# A Helical Minibinder for an ArsR Family Regulator

The starting design is an 82-residue minibinder with three helices, modelled against an ArsR family transcriptional regulator from Halomicrobium. All structures and binding outcomes here are computational predictions, and none comes from an assay.

Starting binder: SEEEEEEEEEIVKEIMAELAESIKEGVENGESAEDIIARAYRKMFRLIRKKAKGKALSRRAMRKLRAFLFLIYLQLLLRAKQ

Target: MDGPDSDDTAWHVVAEHDDAAALIDTLLELDPEASFTKTELSDRADVPLKSLYLNGTLDAVTELGLLEKRERDGEEPLYSVDDDSDAFAAARSFGNVTRAAASTEP

Helix 3 supplies most of the interface. Its A67, F68, F70, L71 and L74 cover a largely nonpolar target surface that includes A10, I24, A90 and F94, while its R63, K64, R66 and K81 form salt bridges with target aspartates. Helix 2 lies along the target from F94 to A101, and helix 1 reaches the target's D7 and W11.

Each step makes substitutions in the incumbent, the best design so far, and is judged against it.

## The flanks of the interface

Step 1 is S22E/F68M. The binder's S22 has no lasting contact with the target, and F68 rests against target A10 and W11. For this pair, the model expects binding to hold roughly steady, so the incumbent stays. E22 also remains clear of the target, while M68 keeps W11 and trades A10 for V14. Flexible, nonpolar methionine seems able to stand in for the ring.

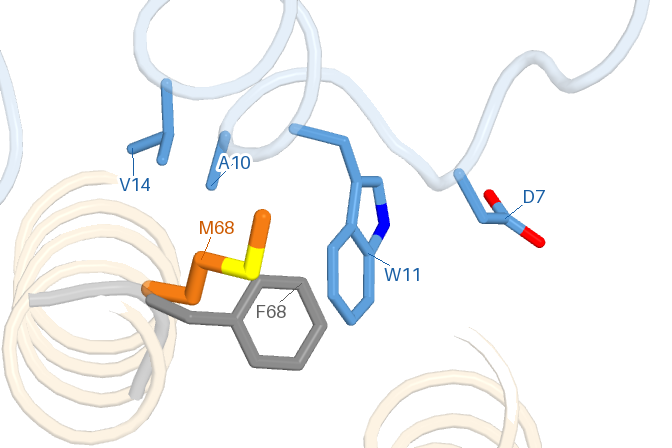
F68M beside target D7, A10, W11 and V14, with the old side chain gray, the new one orange and target residues blue. The close-ups each come from a single predicted structure, whose polar contacts are dashed; the discussion ignores those that don't recur across predictions.

Step 2 is E34H/R79V. Binder E34 leans on target V97, and R79 grazes target D5. Predicted affinity following these substitutions turns out lower, and both are dropped. H34 still meets V97, and V79 makes no lasting contact. Elsewhere, binder A67 and L78 lose their packing on target I24 and D86. Helix 3 may have shifted, but neither substitution can be singled out.

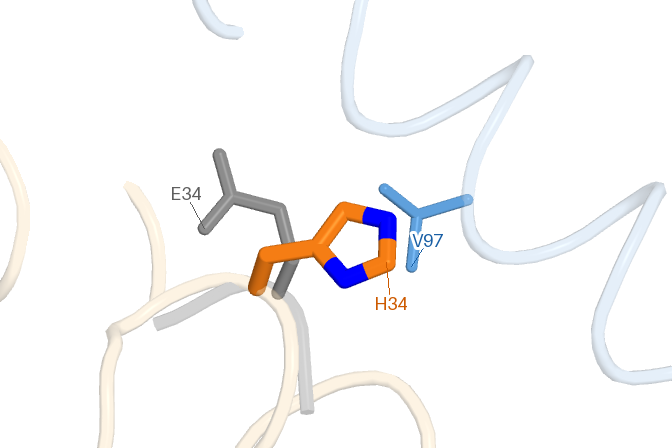
E34H beside target V97.

Step 3 is K13Y/R79K. Binder K13 lies against target W11, while R79 has only its light touch on target D5. Applied to this binder, the pair is predicted to be about neutral for binding, leaving the incumbent in place. Y13 merely brushes target W11 and A15, and K79 brushes target S6. The original contacts of these two residues probably contribute little.

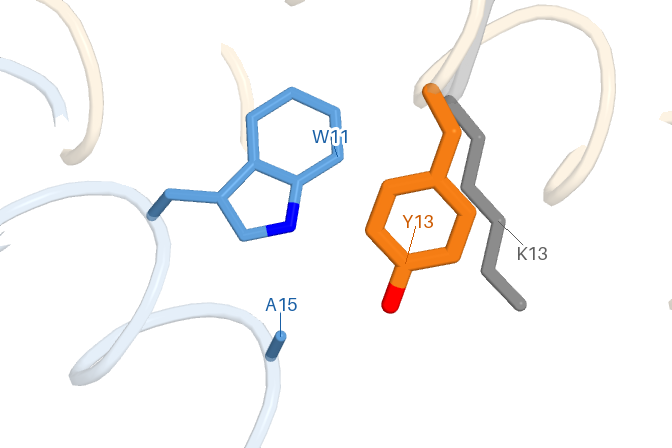
K13Y beside target W11 and A15.

Step 4 is I37N/A38R, in helix 2. Binder I37 packs against target F94, and A38 just reaches target V97 and A101. If these substitutions are made, the binder is expected to bind far worse, and they are discarded. The model can no longer place the binder reliably, so there are no new contacts to read. Polar asparagine may be a poor partner for F94, or arginine may crowd a space that suits alanine.

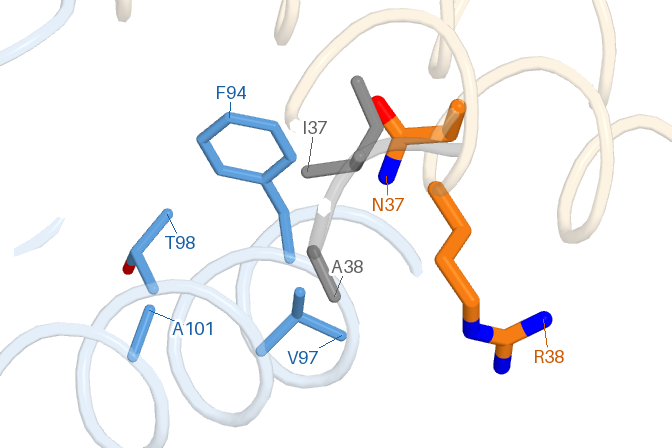
I37N/A38R with target F94, V97, T98 and A101.

## The central face of helix 3 and its neighbours

Step 5 is A20P/L71Q. Binder A20 sits against target D7, and L71 nestles among target A10, V13 and I24. The model expects binding to fall sharply, and the incumbent stands. P20 has no lasting contact, Q71 only skims target A15, and binder R63, A67 and F70 each lose some packing. An amide is probably ill suited to the leucine's nonpolar site, though proline may also distort helix 1.

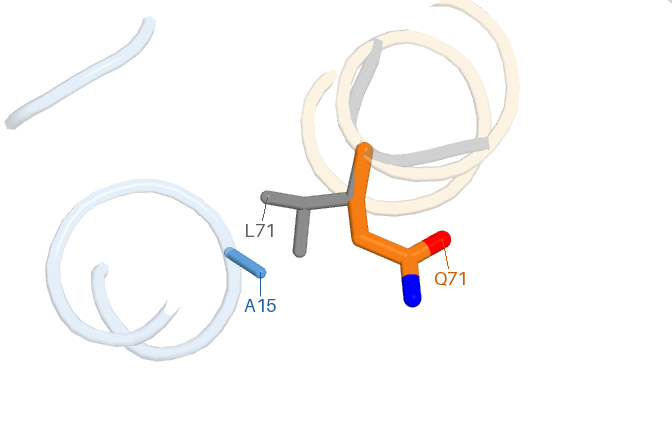
L71Q near target A15, with the old binder superimposed on the new pose.

Step 6 is A38M/F70I. Binder A38 lies just within reach of target V97 and A101, while F70 fills a pocket lined by target I24, L28, L66, A90, A91 and F94. Computed affinity turns out much lower, and the pair is set aside. No dependable binding arrangement emerges. Isoleucine is hydrophobic but shorter and branched near the backbone, so it may leave the pocket underfilled. Added bulk at position 38 could also contribute.

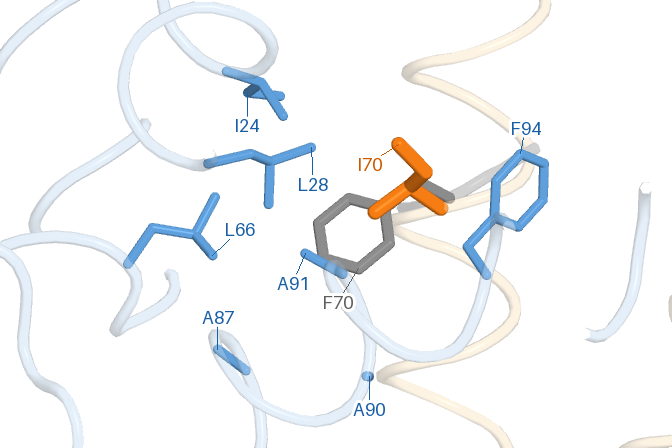
F70I with target I24, L28, L66, A90, A91 and F94.

Step 7 is F70H/R79E, replacing the same pocket-filling phenylalanine and the binder arginine that grazes target D5. This pair is predicted to be severely detrimental to binding and is not kept. Again the binder's placement is uncertain. Histidine preserves a flat ring, but burying its polar nitrogens among nonpolar side chains is likely to be costly. E79 also puts a negative charge near an acidic stretch of the target, so the blame cannot be divided.

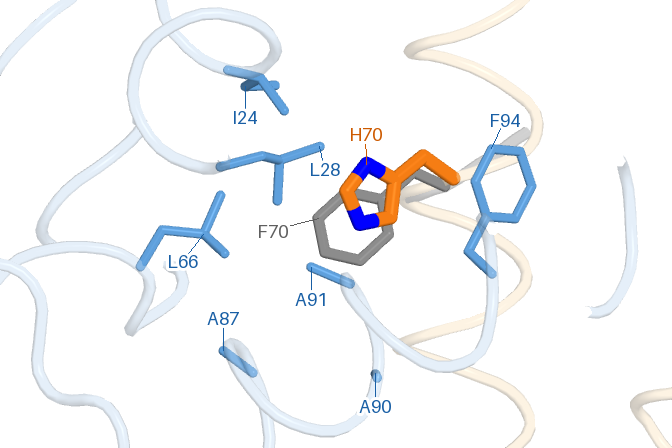
F70H with target I24, L28, L66, A90, A91 and F94.

Step 8 is L74Y/R79S. Binder L74 packs against target A87 and A90, and R79 is near target D5. With these substitutions, the binder is expected to bind better, and the variant becomes the incumbent. Y74 retains both alanine contacts, extends to target L66 and D86, and hydrogen-bonds to the backbone of target L64. S79 makes no lasting contact. Farther away, binder R63 and K64 gain hydrogen bonds to the backbone of target A22 and A15, respectively. Tyrosine's combination of a broad ring and a polar tip is the likelier explanation, although it is not tested alone.

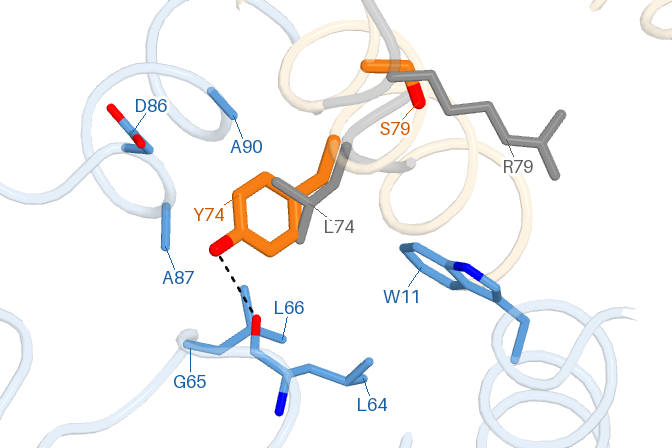
L74Y/R79S with target L64, L66, D86, A87 and A90.

## The polar rim

Step 9 is E5A/Y73H. Binder E5 has no steady partner on the target, whereas Y73 lies against target S93 and F94 and hydrogen-bonds to S93. The model expects binding to stay about level, so the incumbent is retained. A5 is likewise out of contact. H73 preserves the packing and the hydrogen bond and also meets target A90. This site appears to accept either ring with a polar group.

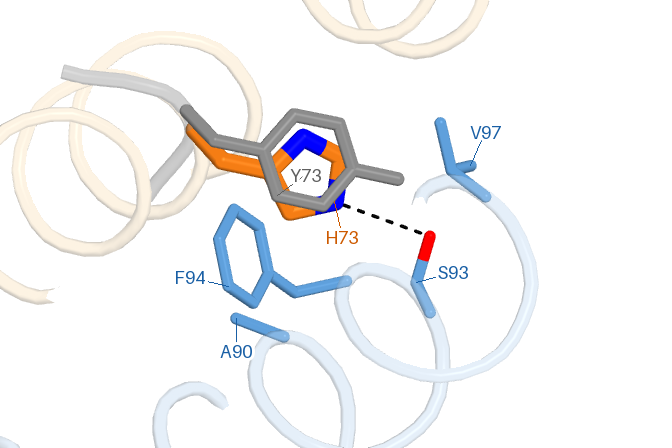
Y73H beside target A90, S93, F94 and V97.

Step 10 is K13E/A20E. In the incumbent, binder K13 only brushes target E16, and A20 no longer has a steady contact. Predicted affinity turns out lower, and the pair is rejected. Neither glutamate engages the target, and binder R63 and K64 lose their hydrogen bonds to the target backbone. Local contacts explain little here, but extra negative charge may be repelled by this acidic target.

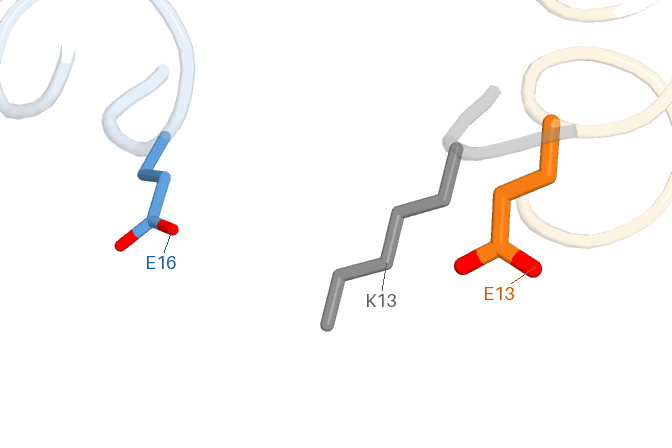
K13E near target E16.

Step 11 is E34L/R60H. Binder E34 rests on target V97, and R60 forms a salt bridge with target D18. These substitutions are predicted to be detrimental to binding and go no further. L34 keeps the V97 contact. H60 still touches D18 but loses the salt bridge, as is reasonable for a shorter, mostly uncharged side chain. That loss is a plausible cause, though both variants that replace E34 fare worse, so the glutamate may matter too.

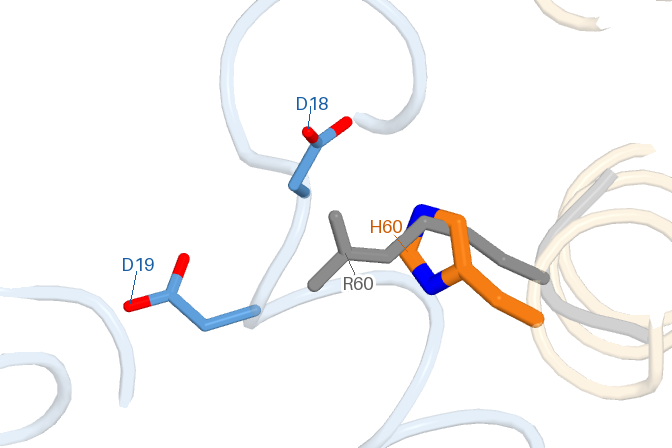
R60H beside target D18 and D19.

Step 12 is R42E/R66G. Binder R42 packs against target A101, and in this incumbent R66 only grazes target F94. If both are replaced, the binder is expected to bind about equally well, and the incumbent remains. G66 still grazes F94. E42 keeps A101 and hydrogen-bonds to target T104, but sits close to the like-charged target E105. Binder F68, L71 and I72 gain packing while R60, R63 and K64 lose contacts, so gains and losses may cancel.

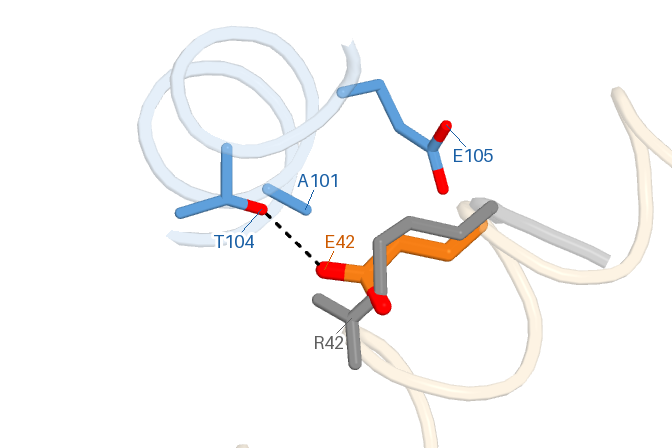
R42E with target A101, T104 and E105.

## Along helices 2 and 3

Step 13 is I72S/Q75F. Binder I72 now just skims target W11, and Q75 lightly touches target D7 and W11. The model expects binding to rise, and this variant becomes the incumbent. S72 only brushes target A10, but F75 packs against target T9, A10 and L64. Binder F68 and L71 regain contact with target A10 and V13, although binder K64 lets go of target A15. The new ring probably extends the hydrophobic interface, and the smaller serine may help it settle.

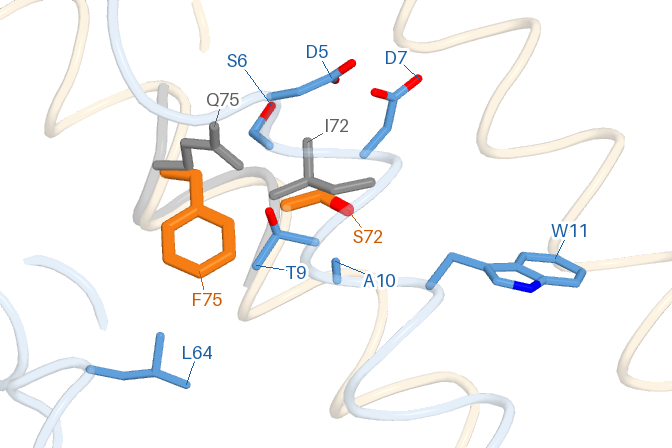
I72S/Q75F with target D7, T9, A10, W11 and L64.

Step 14 is A38E/Y41L. Binder A38 is at the edge of contact with target V97 and A101, and Y41 lies on target T98. Computed affinity following this pair turns out lower, so it is not adopted. E38 now packs against A101, and L41 reaches V97, T98 and A101. This wider contact does not explain the decline. Every variant that enlarges position 38 fares worse, which suggests limited room, though each carries another substitution.

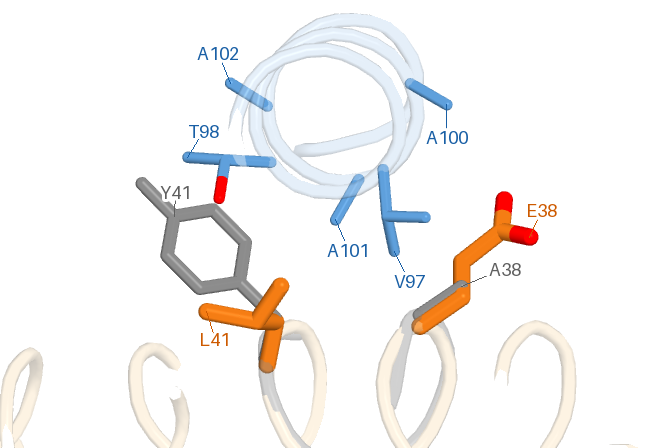
A38E/Y41L with target V97, T98 and A101.

Step 15 is R66K/L71V. In the present incumbent, binder R66 forms a salt bridge with target D25, and L71 contacts target A10, V13 and I24. The pair is predicted to be strongly detrimental to binding, and the incumbent is kept. K66 loses the bridge and only grazes target F94, while V71 retains just A10. Glycine at position 66 is tolerated in step 12, albeit where the bridge is already absent, so suspicion falls mainly on valine's shorter reach.

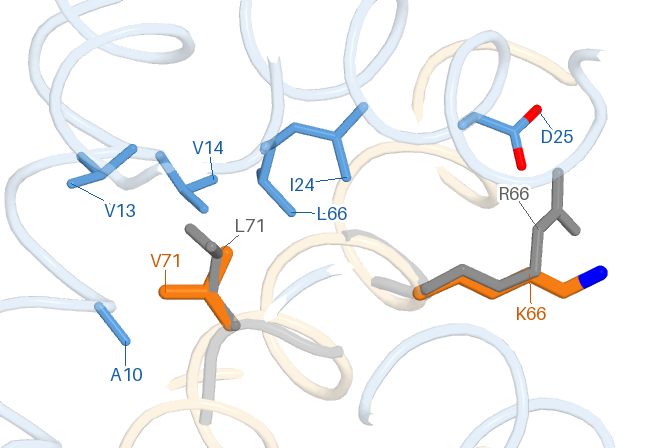
R66K/L71V with target A10, V13, I24 and D25.

Step 16 is F68L/Y74K. Binder F68 covers target A10, W11 and V14. Binder Y74 hydrogen-bonds to the backbone of target L64 and packs against target L66, D86, A87 and A90. With these substitutions, the binder is expected to bind much worse, and neither is carried forward. L68 keeps only W11. K74 preserves the hydrogen bond and most of the packing but loses D86. The hydrogen bond alone is evidently insufficient: reduced nonpolar coverage at either position, or a partly buried charge, may account for the drop.

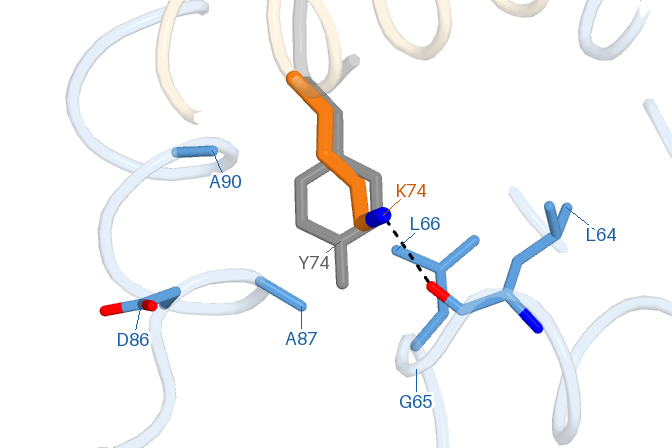
Y74K with target L64, L66, D86, A87 and A90.

## The resulting design

The best design is the incumbent from step 13, carrying I72S/L74Y/Q75F/R79S. It is predicted to bind far better than the starting design, and its interface is modelled with confidence.

Final binder: SEEEEEEEEEIVKEIMAELAESIKEGVENGESAEDIIARAYRKMFRLIRKKAKGKALSRRAMRKLRAFLFLSYYFLLLSAKQ

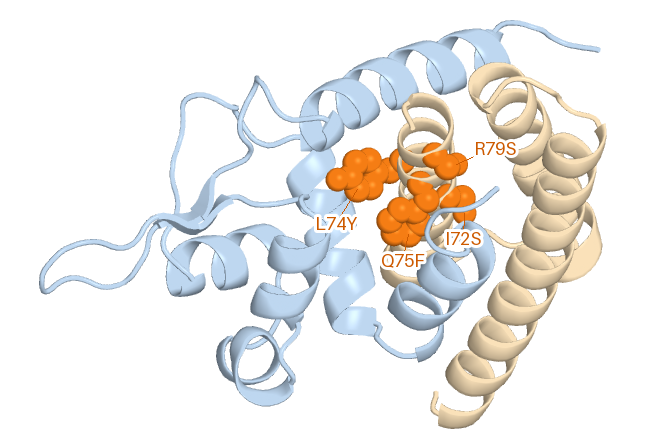
The whole final complex, with the target pale blue, the binder pale orange and side chains that differ from the start shown as orange spheres.

## What this target wants from a binder

The predictions favor a helix with large, well-fitted hydrophobic side chains at its centre, although paired substitutions make each residue's role an inference. Binder F70 fills the pocket around target I24, L28 and F94, and binder L71 spans target A10, V13 and I24. Binder Y74 combines ring packing with a hydrogen bond to the target's L64 backbone, and binder F75 covers target T9, A10 and L64. Binder position 68 accepts phenylalanine or methionine, position 73 accepts tyrosine or histidine, and serine suffices at 72 and 79.

Around this core, the favored design sets basic residues against target aspartates: binder R60 and K64 with D18, R63 and R66 with D25, R59 with D46, and K81 with D86. On helix 2, it retains E34, I37, the small A38 and Y41.

The predictions argue against smaller or more polar residues at binder positions 70 and 71, bulk at 38, lysine at 74, and added acids at 13 and 20.